Nanobody variants against a HIT family protein

The target belongs to the HIT (histidine triad) family of proteins. The site lies mostly near its N-terminus, where a short helix leads through a loop into a strand, with an arginine from a later loop alongside.

Target sequence: MSGCVFCGIVAGEVPAFTVTDEPDGVAFLDTRPVFKGHVLVVPRTHLVTIADLPAETLPGYFRLVRRIAVAVQSGLGSGGTFVAMNNTVSQSVPHLHTHVVPRTKGDGLRGFFWPRTRYADDDEAKGFAERISAALA

Starting nanobody sequence: EVQLLESGGGEVQPGGSLRLSCAASGFTLSSYNMHWYRQAPGKQREWVSTIGRDGSTAYAESVKGRFTISRDNAKNTLYLQMSSLRAEDTAVYYCARRIFMVRAGTVWGQGTLVTVKP

Folding the sequences together gives this model.
């Protein structure tokens, strides 16, 4: 895809600190990491959100994400990982990418990225659950 | 020192077949994930196929089922078997190895031209 920086990285035309380049995808460092060692994992084709991943490619892509999460923790000695993706909202590059962020107890990420709300009552919660359930394909 | 040399391109009719070769020197091909790319006239280079160190393979949707990537470790050579060729497959085909641990690069071969007559 012309004009996509992540497509450029996949094609070898845009430089990056590449962690791996495999059949199931490409992994490289985020240039503005949340914490040092923050990796982005992308599919080789230009897909925008998780909804665009073909069913046959899901296992391979998420196996790669899993392997990166393990490698970040073991290779950097981190206490764990935060694994996430933004689909449309807050997705600054519209090429599907999974963030794999090394975590350390007390690093502050939990409070910054995890605001909480409350349902007014059980009926409100049930309503959300029913609407989501009804929309499942 | 690290070099990739493509061959096997040529002119073919629609529905025909070609086998591309990529001879690697200066490194052991089986130690790396290896890739095929192509560039049609006036277009950006696009990924075609990858073979992983473990032998796993992946293909761009446009070639899946028609192209097969393989390698011969004894000959240190990467292959792309192309069948059911179409006019839109006309391109210069490149093999490639990524350089890890450095902020750039891909080792490219010189390319081999495949022309599928309309």
């Amino acid at each position: 895809m012309s004009g996509c920086v992540f497509c450029g990285i996949v094609a070898g035309e845009v430089p990056a600190f590449t962690v791996t380049d495999e059949p199931d995808g490409v992994a490289f460092l985020d240039t503005r990491p949340v914490f040092k060692g923050h990796v982005l994992v992308v599919p080789r084709t230009h897909l925008v959100t998780i909804a665009d991943l073909p069913a046959e490619t899901l296992p391979g892509y998420f196996r790669l994400v899993r392997r990166i999460a393990v490698a970040v923790q073991s290779g950097l000695g981190s206490g764990g990982t935060f694994v996430a993706m933004n689909n449309t909202v807050s997705q600054s590059v519209p090429h599907l990418h999974t963030h794999v962020v090394p975590r350390t107890k007390g690093d502050g990420l939990r409070g910054f990225f995890w605001p909480r709300t409350r349902y007014a009552d059980d009926d409100e919660a049930k309503g959300f659950a029913e609407r989501i359930s009804a929309a499942l394909a | 020192e690290v070099q990739l040399l493509e061959s096997g391109g040529g002119e073919v009719q629609p529905g025909g077949s070609l086998r591309l070769s990529c001879a690697a020197s200066g490194f052991t091909l089986s130690s790396y994930n290896m890739h095929w790319y192509r560039q049609a006239p006036g277009k950006q280079r696009e990924w075609v196929s990858t073979i992983g160190r473990d032998g796993s393979t992946a293909y761009a949707e446009s070639v899946k089922g028609r192209f097969t990537i393989s390698r011969d470790n004894a000959k240190n050579t990467l292959y792309l078997q192309m069948s059911s060729l179409r006019a839109e497959d006309t391109a210069v085909y490149y093999c490639a190895r990524r350089i890890f641990m450095v902020r750039a690069g891909t080792v490219w071969g010189q390319g081999t031209l495949v022309t599928v007559k309309p």

Every structure and every effect on binding described here is computed, not measured. Residues are numbered sequentially along each chain, with no antibody numbering scheme.

In the starting model, the binder's Asn33, His35, Arg98 and Phe100 gather around target Asp21. The binder's CDR3 follows the target's loop and strand, CDR2 meets target Pro23, and framework residues Tyr37 and Trp47 reach target Arg44. Each design is made from the best design so far and ranked against it.

Mutating the binder's histidine 35 to tyrosine, in CDR1, is likely a major setback. The histidine rests against target Asp21, and the variant cannot be placed reliably on the target. The larger ring may not fit beside that aspartate.

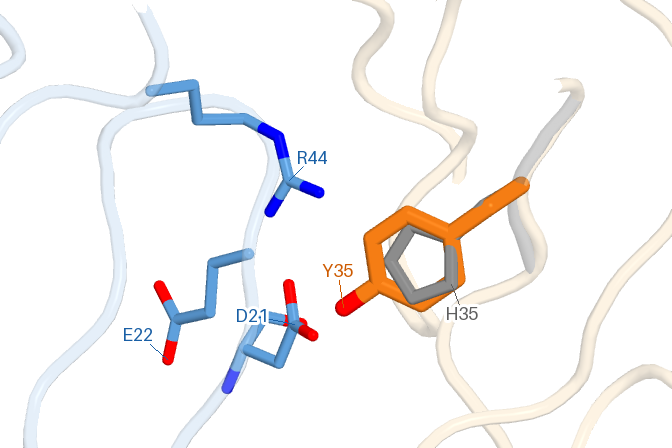
Histidine 35 to tyrosine, overlaid on the earlier pose, with the old side chain gray, the new one orange, and target Asp21, Glu22 and Arg44 blue. Here and below, any dashes link polar atoms that lie close in one sampled model; the text counts only contacts that most of the models share.

Following the mutation of arginine 103 to serine, in CDR3, predicted binding is sharply reduced. The arginine lies against target Pro15 and Phe17, a surface that serine is probably too short to cover. No dependable complex emerges, and the start stays in front.

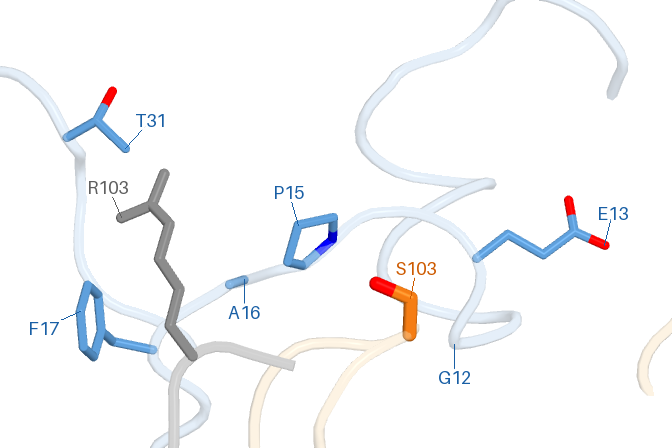
Arginine 103 to serine, overlaid on the earlier pose near target Pro15, Ala16 and Phe17.

With arginine 98 to methionine and valine 102 to phenylalanine, both in CDR3, computed binding comes out far weaker than for the start. Arg98 forms a salt bridge with target Asp21 and a hydrogen bond to the backbone of target Ile9, while Val102 only grazes target Ala16. Methionine can replace neither polar interaction, which makes it the natural suspect, but the pose is uncertain and the two mutations are not separated.

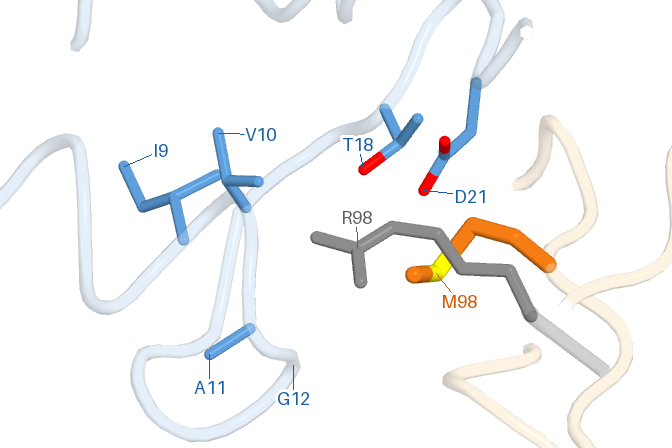
Arginine 98 to methionine, with target Ile9, Val10, Thr18 and Asp21.

The predicted consequence of mutating phenylalanine 100 to leucine, in CDR3, is strengthened binding. The ring spans target Thr18 through Asp21, whereas leucine touches just Thr18 and Thr20. Meanwhile binder His35 gains a hydrogen bond to target Asp21, and binder Met101 gains a backbone hydrogen bond with target Thr18 and contact with Val19. The smaller side chain seems to let the loop settle against the strand. Leu100 is carried forward.

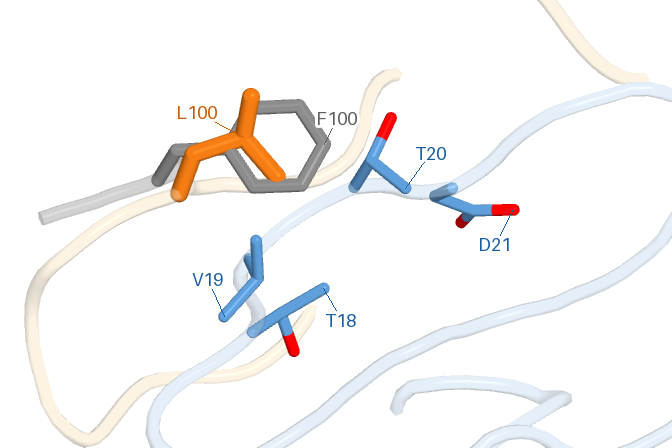
Phenylalanine 100 to leucine, beside target Thr18, Val19, Thr20 and Asp21.

In the valine 102 to isoleucine variant, the binder's modelled hold on the target is essentially unchanged. Either side chain only skims target Ala16, Phe17 and Thr18, so the extra carbon presumably has little to do. Backbone hydrogen bonds appear elsewhere, while the bond from binder His35 to target Asp21 is lost. Valine stays.

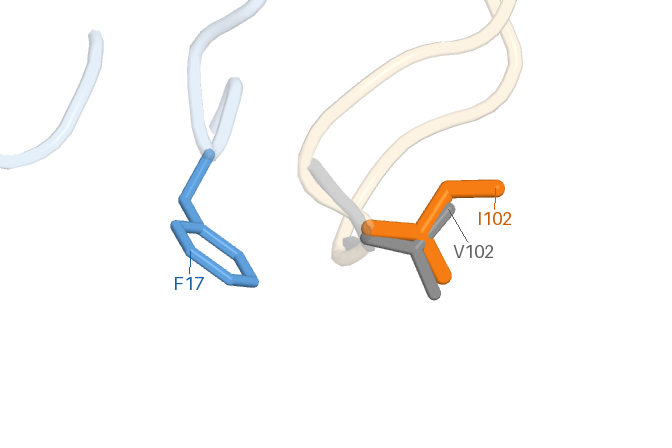
Valine 102 to isoleucine, next to target Phe17.

Mutating threonine 50 to valine, in CDR2, is expected to be a large step backward. The threonine sits against target Pro23, and with valine the binder finds no convincing placement. The two residues are nearly the same size, so the hydroxyl may matter, but the contacts do not explain the loss.

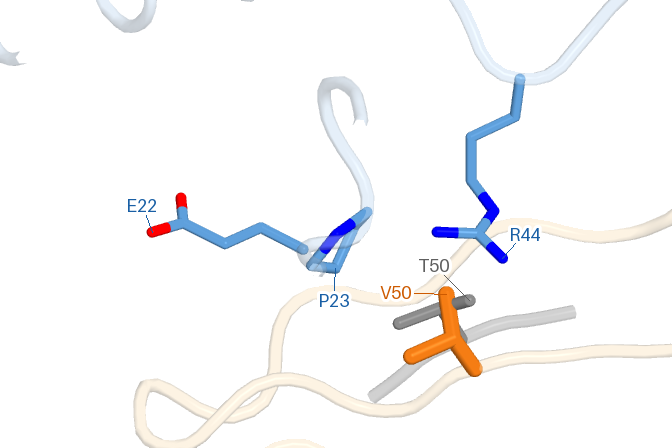
Threonine 50 to valine, with target Glu22, Pro23 and Arg44.

Alanine 104 to leucine, in CDR3, is likely a wash. The alanine makes a backbone hydrogen bond with target Ala16. Leucine instead leans on target Pro15, and the backbone bond to Ala16 passes to binder Arg103. Binder Leu100 picks up contact with target Val19, while binder His35 loses its hydrogen bond to target Asp21. The gains and losses appear to cancel, and alanine stays.

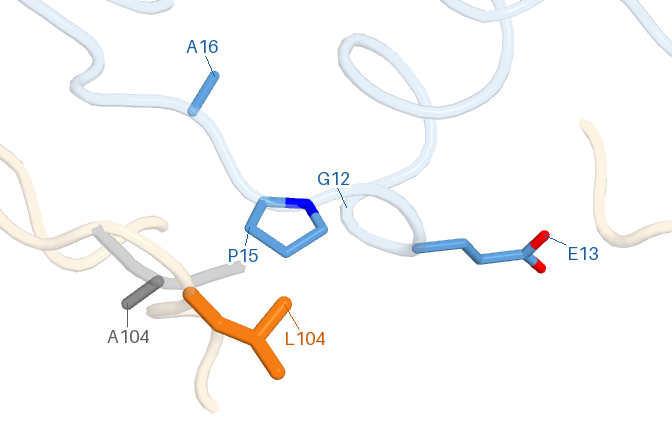
Alanine 104 to leucine, beside target Gly12, Glu13, Pro15 and Ala16.

After the mutation of asparagine 33 to arginine, in CDR1, predicted binding falls steeply. Asn33 makes a hydrogen bond to the backbone of target Asp21. Arginine might look suited to this acidic stretch, but the variant has no trustworthy pose, perhaps because so long a side chain cannot reproduce that close bond.

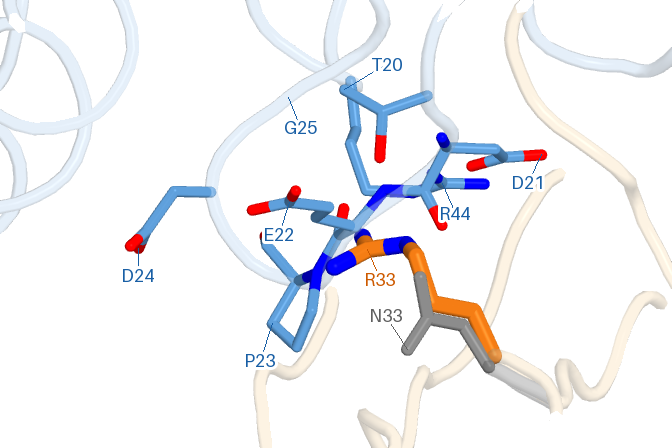
Asparagine 33 to arginine, overlaid on the earlier pose near target Asp21, Glu22, Pro23 and Asp24.

With arginine 103 to histidine, computed binding comes out much weaker than for the best design so far. A ring could in principle stack on target Pro15 or Phe17, yet the model leaves the complex unresolved. Like serine, histidine lacks arginine's reach and dependable charge, and either could be what is missing.

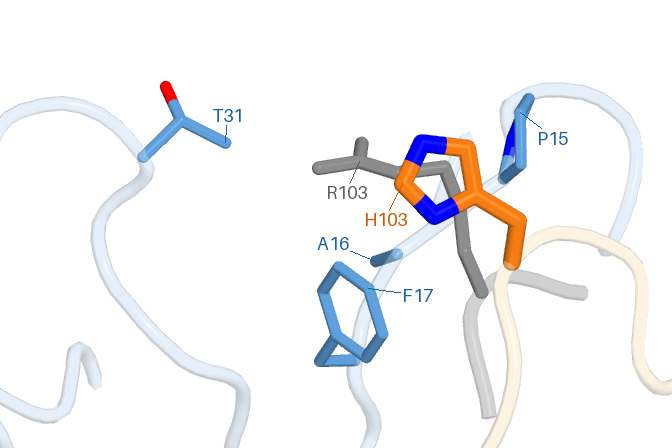
Arginine 103 to histidine, with target Pro15, Ala16, Phe17 and Thr31.

The expected result of mutating arginine 98 to tyrosine together with valine 102 to glutamate is greatly weakened binding. In the best design so far, Arg98 bonds to the backbones of target Ile9 and Val10 and pairs with Asp21, while Val102 remains marginal. Losing that network and adding a negative charge could both hurt, but without a credible pose or separate mutations the blame cannot be divided.

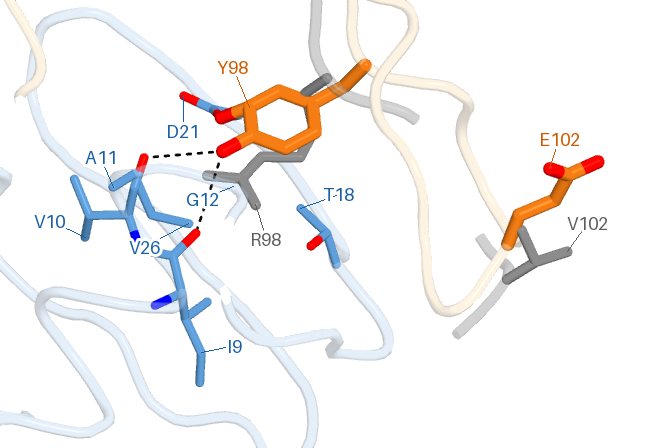
Arginine 98 to tyrosine and valine 102 to glutamate, with target Ile9, Val10, Thr18 and Asp21.

Arginine 103 to serine, now in the Leu100 background, is predicted to be far worse than the best design so far. Again there is no settled placement. The gain from leucine apparently cannot make up for removing the long side chain from target Pro15 and Phe17.

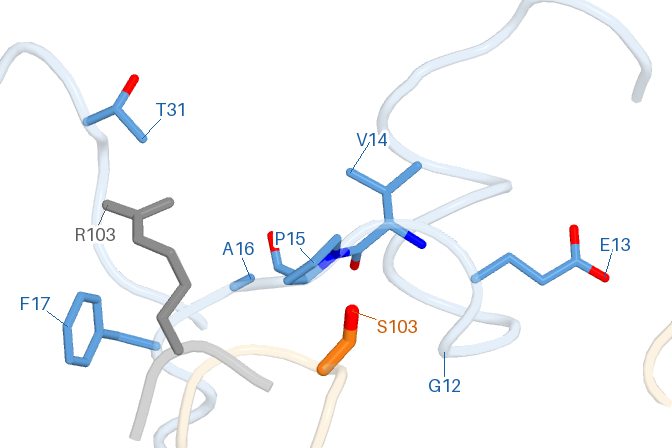
Arginine 103 to serine, overlaid on the earlier pose beside target Val14, Pro15 and Phe17.

In the arginine 98 to tryptophan variant, the modelled hold on the target is far weaker. The binding geometry becomes uncertain, and this time position 98 alone is responsible. A bulky, neutral indole cannot form the salt bridge to target Asp21 and probably cannot bond to both Ile9 and Val10.

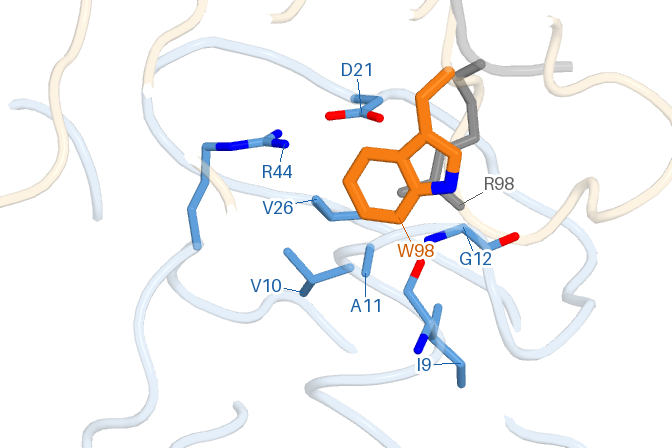
Arginine 98 to tryptophan, overlaid on the earlier pose near target Ile9, Val10 and Asp21.

Mutating methionine 101 to valine, in CDR3, is likely an improvement. The backbone hydrogen bond with target Thr18 persists and the contact with Val19 goes, so no added contact accounts for the gain. Valine favors an extended backbone and may steady the pairing with the target. Val101 is kept alongside Leu100.

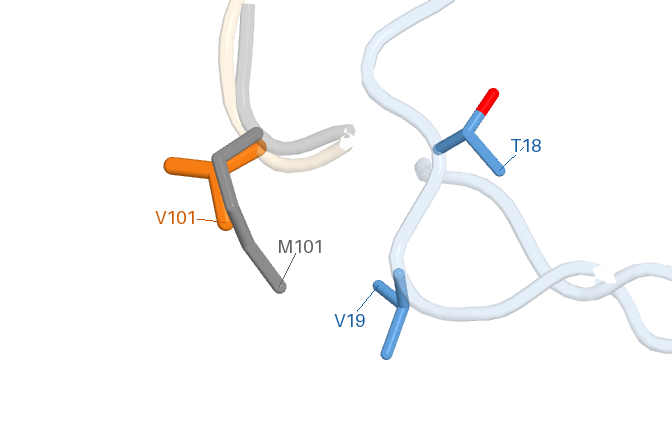
Methionine 101 to valine, beside target Thr18 and Val19.

Following isoleucine 51 to histidine in CDR2 and threonine 106 to phenylalanine in CDR3, predicted binding is enhanced. Ile51 only brushes target Pro23, and histidine makes no lasting contact. Thr106 hardly reaches target Gly12, whereas phenylalanine lies across Ala11 and Gly12, small residues that leave room for a flat ring. That is the more plausible source of the gain, though neither mutation is tested alone. Both are carried forward.

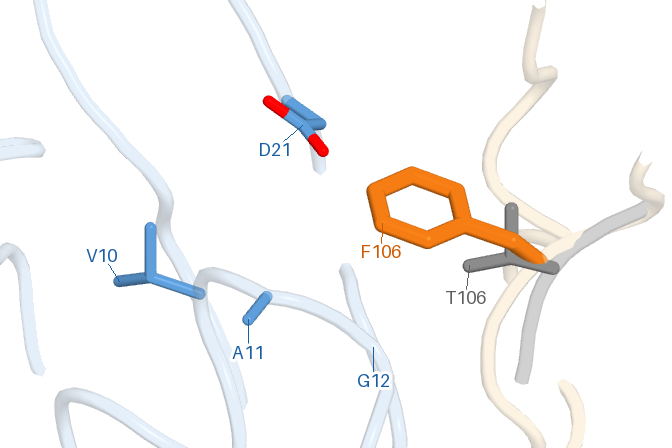
Threonine 106 to phenylalanine, with target Val10, Ala11 and Gly12.

With leucine 100 to aspartate and valine 101 to threonine, computed binding comes out far weaker than for the best design so far. Aspartate gives up leucine's contacts with target Thr18 and Thr20, and threonine loses the backbone bond to Thr18, merely grazing Ala16. Binder Ala104 also loses its backbone bond to target Ala16, and new contacts elsewhere suggest a shifted binder. A carboxylate near target Asp21 may push the loop away, although the threonine could contribute.

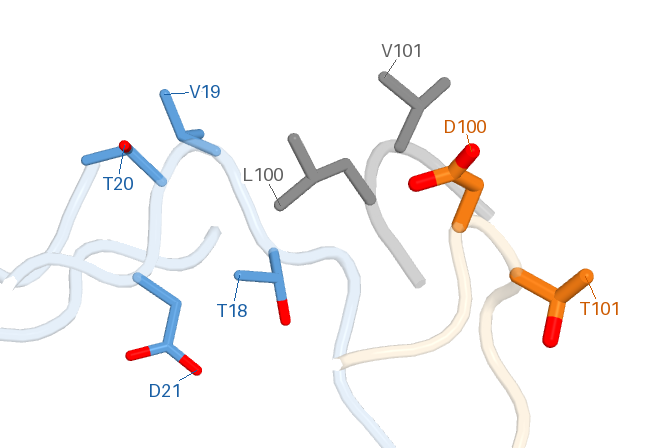
Leucine 100 to aspartate and valine 101 to threonine, beside target Thr18, Val19, Thr20 and Asp21.

The best design overall carries His51, Leu100, Val101 and Phe106. It is predicted to bind far better than the start, and its interface is modelled with confidence.

Final sequence: EVQLLESGGGEVQPGGSLRLSCAASGFTLSSYNMHWYRQAPGKQREWVSTHGRDGSTAYAESVKGRFTISRDNAKNTLYLQMSSLRAEDTAVYYCARRILVVRAGFVWGQGTLVTVKP

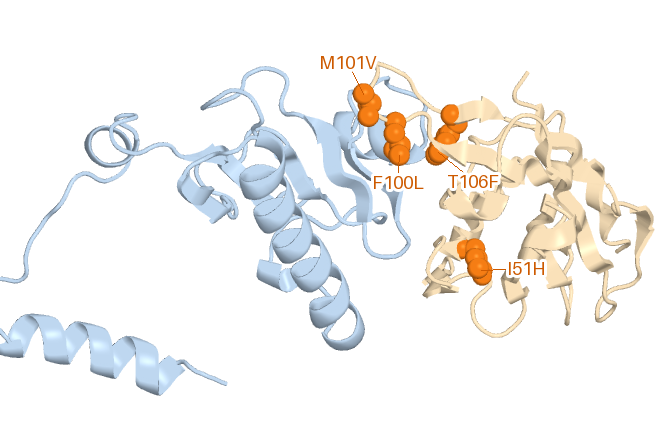
The final complex, with the target pale blue, the binder pale orange and the side chains that differ from the start as orange spheres.

The predictions favor a binder that surrounds target Asp21 with Asn33, His35 and Arg98, the arginine also bonding to the end of the target's helix. They favor a long Arg103 over target Pro15 and Phe17, and Thr50 against target Pro23. In CDR3 they prefer moderately sized hydrophobic residues at 100 and 101, with backbone pairing to target Thr18, and probably an aromatic ring at 106. Positions 102 and 104 accept larger aliphatic side chains without benefit. The things to avoid are replacing either arginine, enlarging residue 33 or 35, removing the hydroxyl at 50, and making 100 and 101 polar together.